Designing a minibinder against a Xanthomonadales rhodanese domain-containing protein

The target is a rhodanese domain-containing protein from Xanthomonadales.

Target sequence: MAFRNLSPADADARARDGSLHLIDVRPSEERSIASAPVTYQGFEDGGLERLLALPKDTPLAFLCHRGGRSAQAAMYFAQQGFSELYNVVGGIDAWSLQVDPTIPRY

Starting binder sequence: GYSLEKSEEASESQNKYVKENIDEEMLKEMKSFIKMMRPHLTPKQLEFYEKNYEVAKRFYEEKKARQ

The two are predicted to dock like this:
Amino acid sequence: MAFRNLSPADADARARDGSLHLIDVRPSEERSIASAPVTYQGFEDGGLERLLALPKDTPLAFLCHRGGRSAQAAMYFAQQGFSELYNVVGGIDAWSLQVDPTIPRY
Amino acid sequence: GYSLEKSEEASESQNKYVKENIDEEMLKEMKSFIKMMRPHLTPKQLEFYEKNYEVAKRFYEEKKARQ
């Protein structure tokens, strides 16, 4: 498996304890509607290049709205040689329901 | 960078996730990813992601047909 699924709760816990980098892959407009506490925000403004420069054994988890874009992002990083990759199941929509109900759904 | 083995492994993981979770919103998200990443993809990588989108679309149509 090139990437594994991770629940919002587990992604939150591991981002907080530093055992993975949590990455919001949504464009800035979507991030302004609803956001979760993430390690990296977006691929724009050199963001993608900075992530690709990380050691290839760096644990990365990707978050989007509902899990589709983030699964694609995990696949992209697997093709770049990253070895520990996760997709946050259900994205920030599931995060809102399961972890932090103050996050608006859209 | 790019390798055939890594691409095949990635496609397998993608197909498993997509088959379990596919809906109309996921298709829109996959298409949006391609648009966002297009400046960063070689023509070969673009073809790879467009093909994966078509596979996902097939899963969605099969899922709809079972209703």

Nothing here is measured: the structures are predicted, and each effect on binding is a computed judgment of how good the modelled interface looks.

The first variant is E9K+D23P. Binder Glu9, in helix 1, only grazes target Ala2, while binder Asp23, in the following loop, forms a salt bridge with target Arg66. The pair ranks far worse than the starting design and is dropped. No reliable pose emerges, so there are no new contacts to inspect. Proline cannot form the salt bridge and restricts the loop backbone, and lysine reverses a charge, so either edit could be responsible.

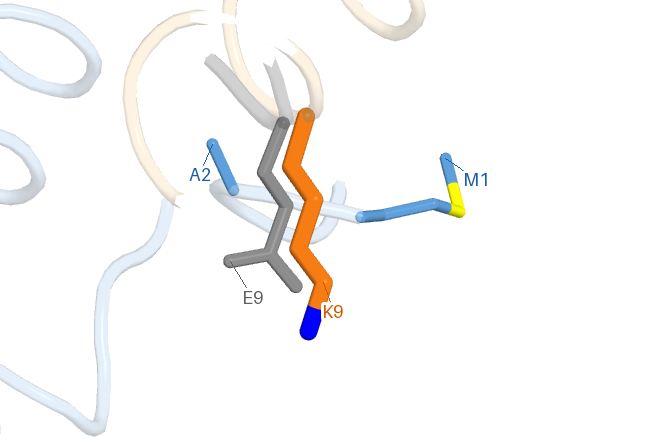
E9K beside target Met1 and Ala2, with the old side chain in gray, the new one in orange and target residues in blue. These views use one predicted model apiece and draw its polar contacts as dashes; the text counts only contacts that most of the models share.

M37Y changes a helix 2 methionine that rests against target Phe43, Leu48 and Tyr76. This variant is predicted to bind far more weakly, so Met37 stays. The binder again cannot be placed with confidence. A plausible reading is that flexible methionine molds itself to this hydrophobic patch, whereas a rigid ring with a polar tip does not fit.

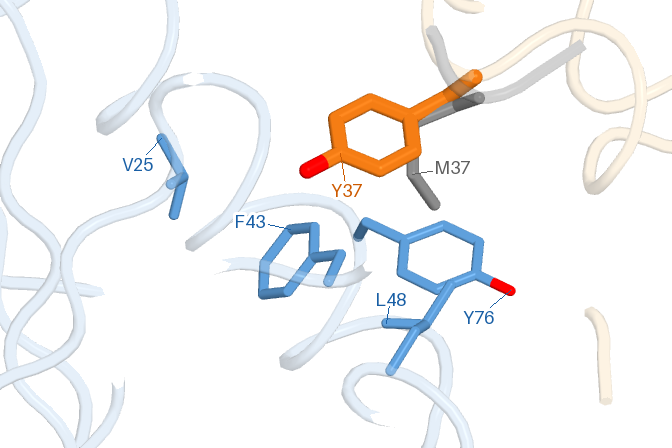
M37Y with target Val25, Phe43, Leu48 and Tyr76.

F48Y adds a hydroxyl to a helix 3 ring that lies against target Met75 and Gln79. The ranking hardly moves, and the edit is not kept. Tyrosine touches the same residues, and elsewhere binder Lys6 picks up target Ala78. The ring probably does the work here, with the hydroxyl simply tolerated.

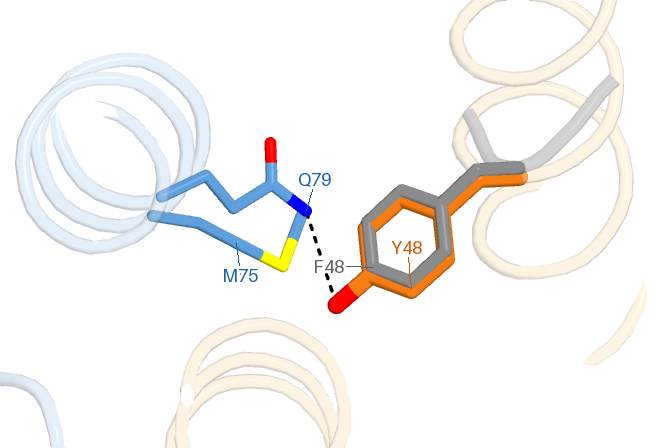
F48Y next to target Met75 and Gln79.

Q14F replaces a helix 1 glutamine that contacts target Met75. It is predicted to stabilize the complex, and this becomes the best design so far. Phenylalanine keeps Met75 and also reaches target Ala71 and Gln72, likely because a broad nonpolar ring covers this face of the target helix better than a polar amide does. Helix 2 contacts shift too: binder Glu25 gains a hydrogen bond to target His65 and binder Met26 meets target Gly68, while binder Glu29 loses its hydrogen bonds to the backbone of target Arg66 and Gly68.

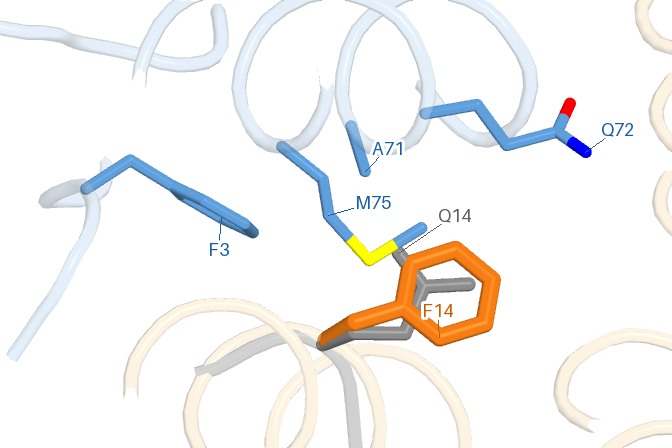
Q14F among target Phe3, Ala71, Gln72 and Met75.

With Phe14 in place, E29Y+F33Q alters helix 2. Binder Glu29 hydrogen bonds to target His65 and forms a salt bridge with target Arg69, though it sits near the like charge of target Glu30. Binder Phe33 lies against target Phe43, Arg69, Gln72 and Ala73. The variant ranks worse and is set aside. Tyr29 touches target Glu30 and Arg69 with no salt bridge, and Gln33 retains only Arg69. The lost charge pair or the lost aromatic packing could explain the result, and this variant alone cannot separate them.

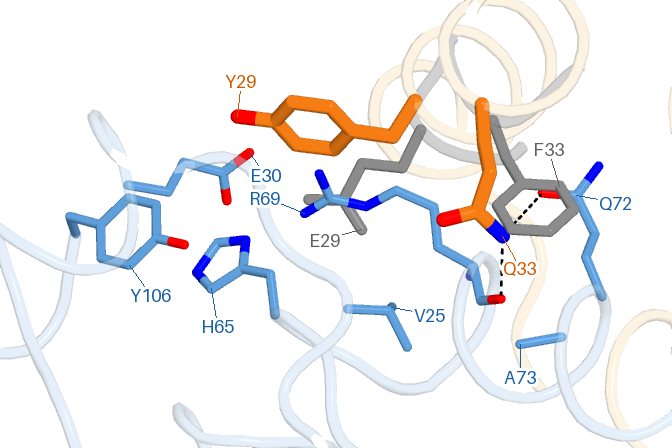
E29Y+F33Q with target residues including Glu30, His65, Arg69, Gln72 and Ala73.

Y17D swaps out a helix 1 tyrosine that covers target Gly67 and Ala71. Predicted binding is far weaker, so the tyrosine remains. Aspartate merely brushes target Asn5. Binder Phe14 also loses target Gln72, and binder Glu25 loses its polar links to target His65 and Arg66. Small residues like glycine and alanine leave a surface that a large ring can lie on, and a short, charged side chain probably cannot fill that space.

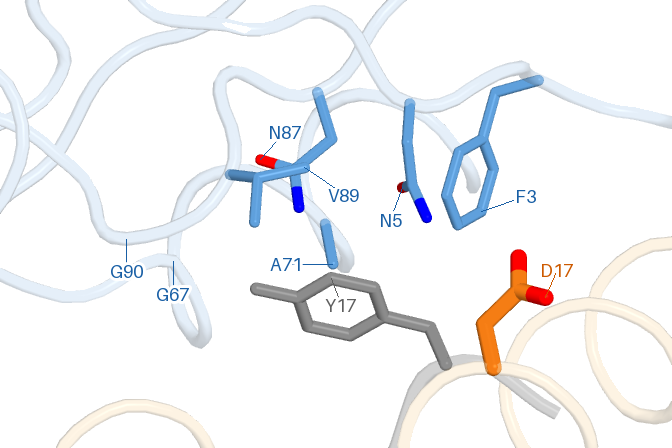
Y17D with target residues including Asn5, Gly67, Ala71 and Asn87.

In A10M+L41K, the old binder residues are Ala10, which sits against target Met75, and Leu41, a loop residue against target Tyr76. Together the edits are predicted to destabilize the complex, and neither is carried forward. Met10 spreads over target Ala2, Met75, Ala78 and Gln79, and Lys41 still touches Tyr76, so more contact does not guarantee a better design. Methionine may crowd a tight spot, or lysine may be a poorer partner for the aromatic ring.

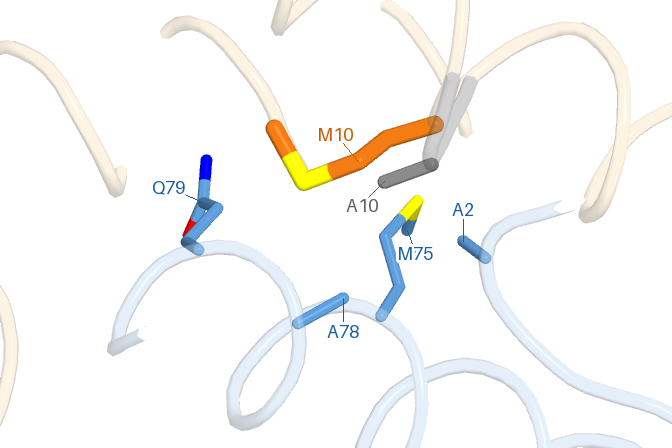
A10M near target Ala2, Met75, Ala78 and Gln79.

E25S shortens the helix 2 glutamate that hydrogen bonds to target His65 and pairs with the charge of target Arg66. It ranks about level with the best design so far and is not adopted. Serine gives up both interactions and just rests against Arg66. Those links apparently add little, as is common for polar pairs that compete with water.

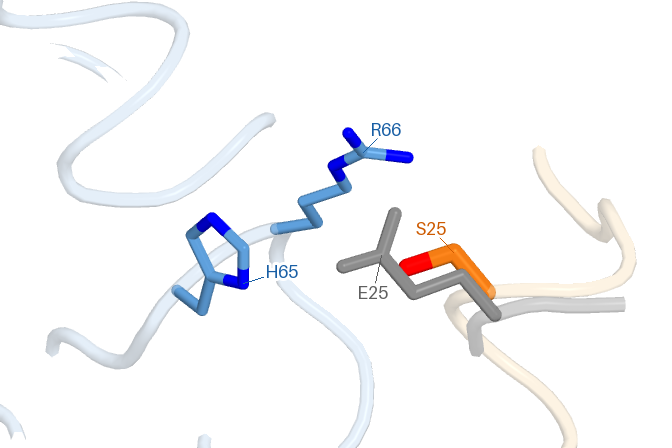
E25S beside target His65 and Arg66.

E29Y now comes alone, replacing the binder glutamate that engages target His65 and Arg69 near target Glu30. Predicted binding is essentially unchanged, and Glu29 stays. Tyrosine lies against those same target residues, so added packing and relief of charge repulsion may offset the lost salt bridge. This points to F33Q, alone or in combination, as the likely problem in the earlier pair.

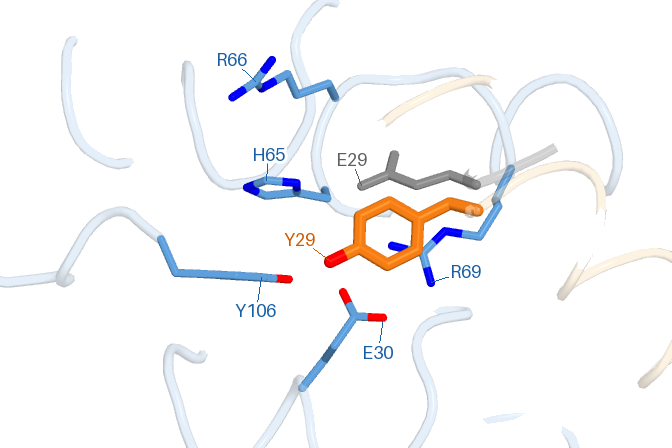
E29Y with target Glu30, His65, Arg66, Arg69 and Tyr106.

F14K puts lysine in place of the binder ring that contacts target Ala71, Gln72 and Met75. The result ranks worse, and Phe14 is retained. Lysine finds no lasting contact, and its neighbors suffer: binder Ser13 loses target Phe3 and its hydrogen bond to the backbone of target Ala2, while binder Tyr17 loses target Gly67. This supports the idea that a nonpolar ring here helps seat helix 1.

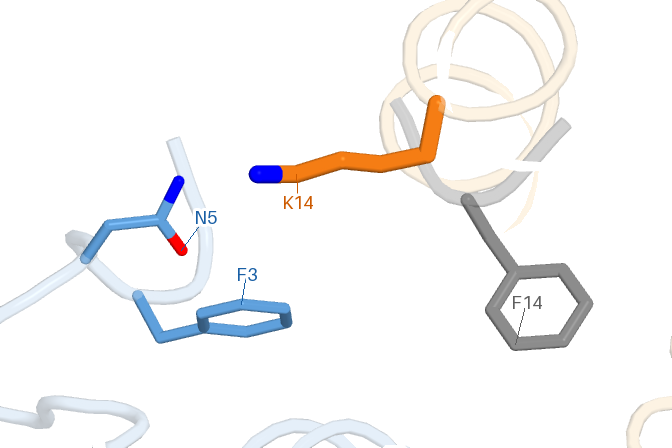
F14K near target Phe3 and Asn5, with the old binder laid onto the new pose.

E9I changes the binder glutamate that lightly touches target Ala2. The variant is predicted to bind more weakly and is discarded. Isoleucine makes fuller contact with Ala2, but binder Glu29 loses target His65 and binder Met30 loses target Gly68. The local contacts do not explain the drop, though a beta-branched residue may suit the helix less well than glutamate.

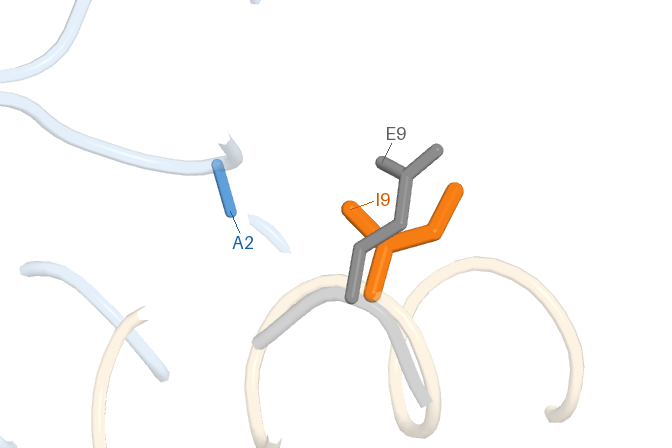
E9I next to target Ala2.

S11A removes the hydroxyl from a helix 1 serine that only skims target Met75. This one ranks better and joins Q14F in the best design so far. Alanine has equally little contact with Met75, and the visible gain is elsewhere, a hydrogen bond from binder Tyr17 to the backbone of target Gly90. Alanine favors helices more than serine does, so the benefit may come from a steadier helix 1.

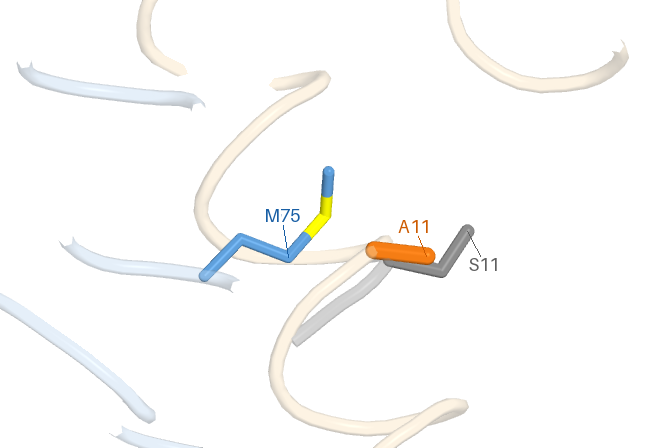
S11A beside target Met75.

A10I enlarges the binder alanine that faces target Met75. The complex is predicted to be less stable, so Ala10 stays. Isoleucine reaches target Ala2, Met75, Ala78 and Gln79, as methionine did, but binder Ser7 loses its hydrogen bond to target Gln79 and the contacts of binder Tyr17 rearrange. Both variants with a larger residue here fit the inference that a small side chain lets helix 1 sit close to the target.

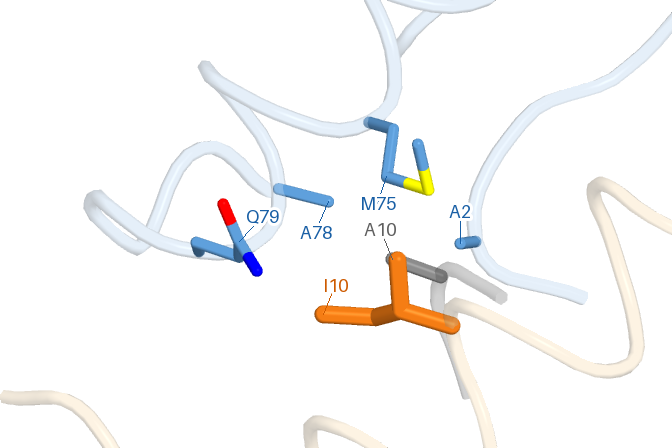
A10I among target Ala2, Met75, Ala78 and Gln79.

F14Y adds a hydroxyl to binder Phe14, which at this stage touches target Phe3, Ala71, Gln72 and Met75. It ranks worse and is left behind. Tyrosine has the same partners, so the contacts offer no explanation. The hydroxyl may be costly to bury without a hydrogen bond, which would agree with phenylalanine also outranking polar glutamine and lysine here.

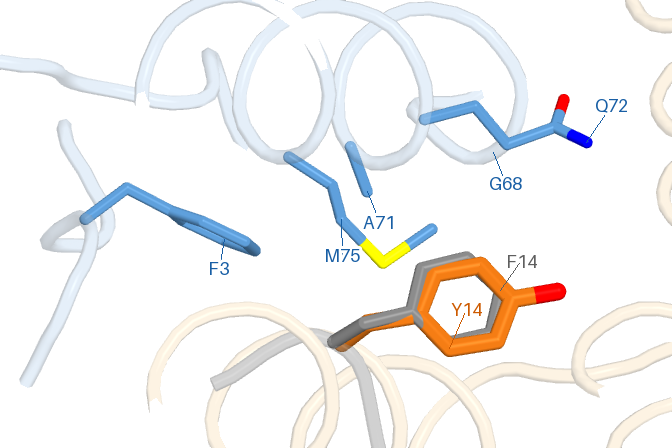
F14Y with target Phe3, Gly68, Ala71, Gln72 and Met75.

S3N+M30L combines a loop edit with one in helix 2. Binder Ser3 just brushes target Gln79, while binder Met30 lies against target Gly68 and Gln72 and hydrogen bonds to Gln72 through its own backbone. The variant is predicted to bind more tightly, and both edits enter the best design so far. Asn3 and Leu30 keep the old contacts. Elsewhere, binder Tyr17 gains target Ala71 and trades hydrogen bonds to the backbone of target Arg66 and Gly90 for that of Gly67. Binder Glu29 bonds to the Arg66 backbone, and binder Glu25 loses its salt bridge. Less flexible leucine may settle helix 2, but neither edit can be credited alone.

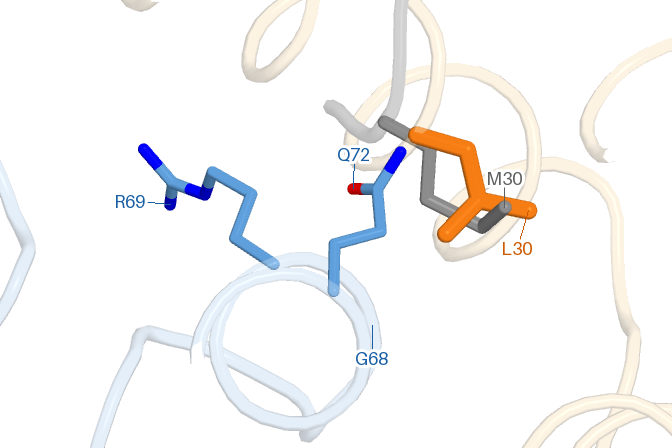
M30L near target Gly68, Arg69 and Gln72.

K6A+L41F changes binder Lys6, at the fringe of target Ala78 and Gln79, and binder Leu41, against target Tyr76. There is no real change in ranking, and the pair is not kept. Ala6 settles against Ala78, and Phe41 meets Tyr76 as leucine did. Both positions seem to tolerate these swaps, unless opposing effects cancel.

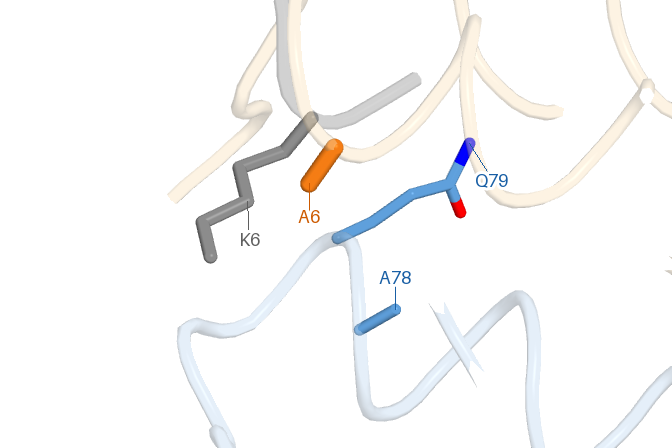
K6A beside target Ala78 and Gln79.

Y2F takes the hydroxyl off a binder loop tyrosine that leans on target Gln79. Predicted binding is about the same, so Tyr2 remains. Phenylalanine makes no persistent contact, binder Glu9 loses target Met1, and binder Tyr17 shifts its contacts again. The contact at binder position 2 probably contributes little.

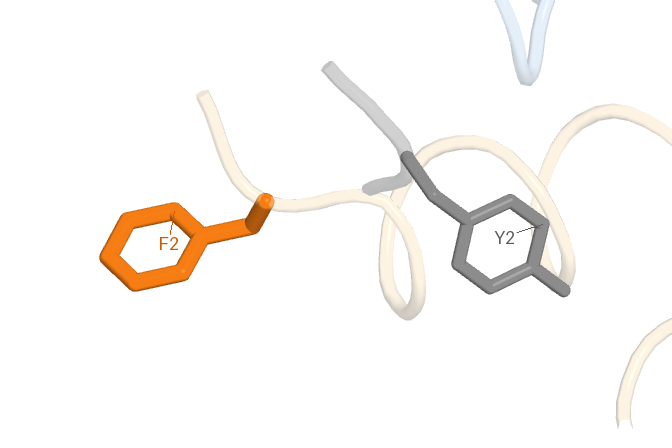
Y2F with the old binder laid onto the new pose and no target residue close enough to draw.

The best design overall carries S3N+S11A+Q14F+M30L. It ranks far better than the start, and its interface is predicted with confidence.

Final binder sequence: GYNLEKSEEAAESFNKYVKENIDEEMLKELKSFIKMMRPHLTPKQLEFYEKNYEVAKRFYEEKKARQ

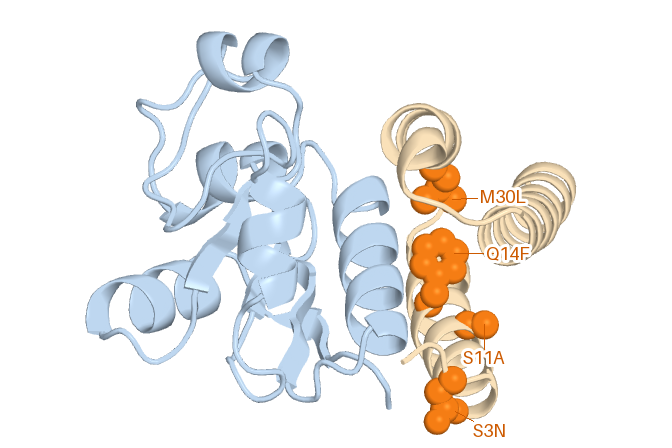
The final complex, with the target in pale blue, the binder in pale orange and side chains that differ from the start as orange spheres.

The predictions favor a binder that covers the target helix from Gly68 to Gln79, and its flanks, with well-fitted, largely nonpolar side chains. On binder helix 1, that means phenylalanine at 14 against target Phe3, Ala71, Gln72 and Met75, tyrosine at 17 over target Gly67 and Ala71, and small, helix-friendly alanines at 10 and 11. On binder helix 2, they favor flexible Met37 against target Phe43, Leu48 and Tyr76, and probably an aromatic ring at 33 against target Arg69, Gln72 and Ala73. Binder Leu30 is supported only together with Asn3.

Acidic binder residues Asp23 and Glu29 pair with target Arg66 and Arg69, although position 29 also accepts tyrosine, position 25 accepts serine, and Asp23 is never changed alone. Binder positions 2 and 48 take either phenylalanine or tyrosine. The changes the predictions argue against are bulk at 10, a polar or charged group at 14, aspartate at 17, tyrosine at 37, isoleucine at 9, and the combination of lysine at 9 with proline at 23.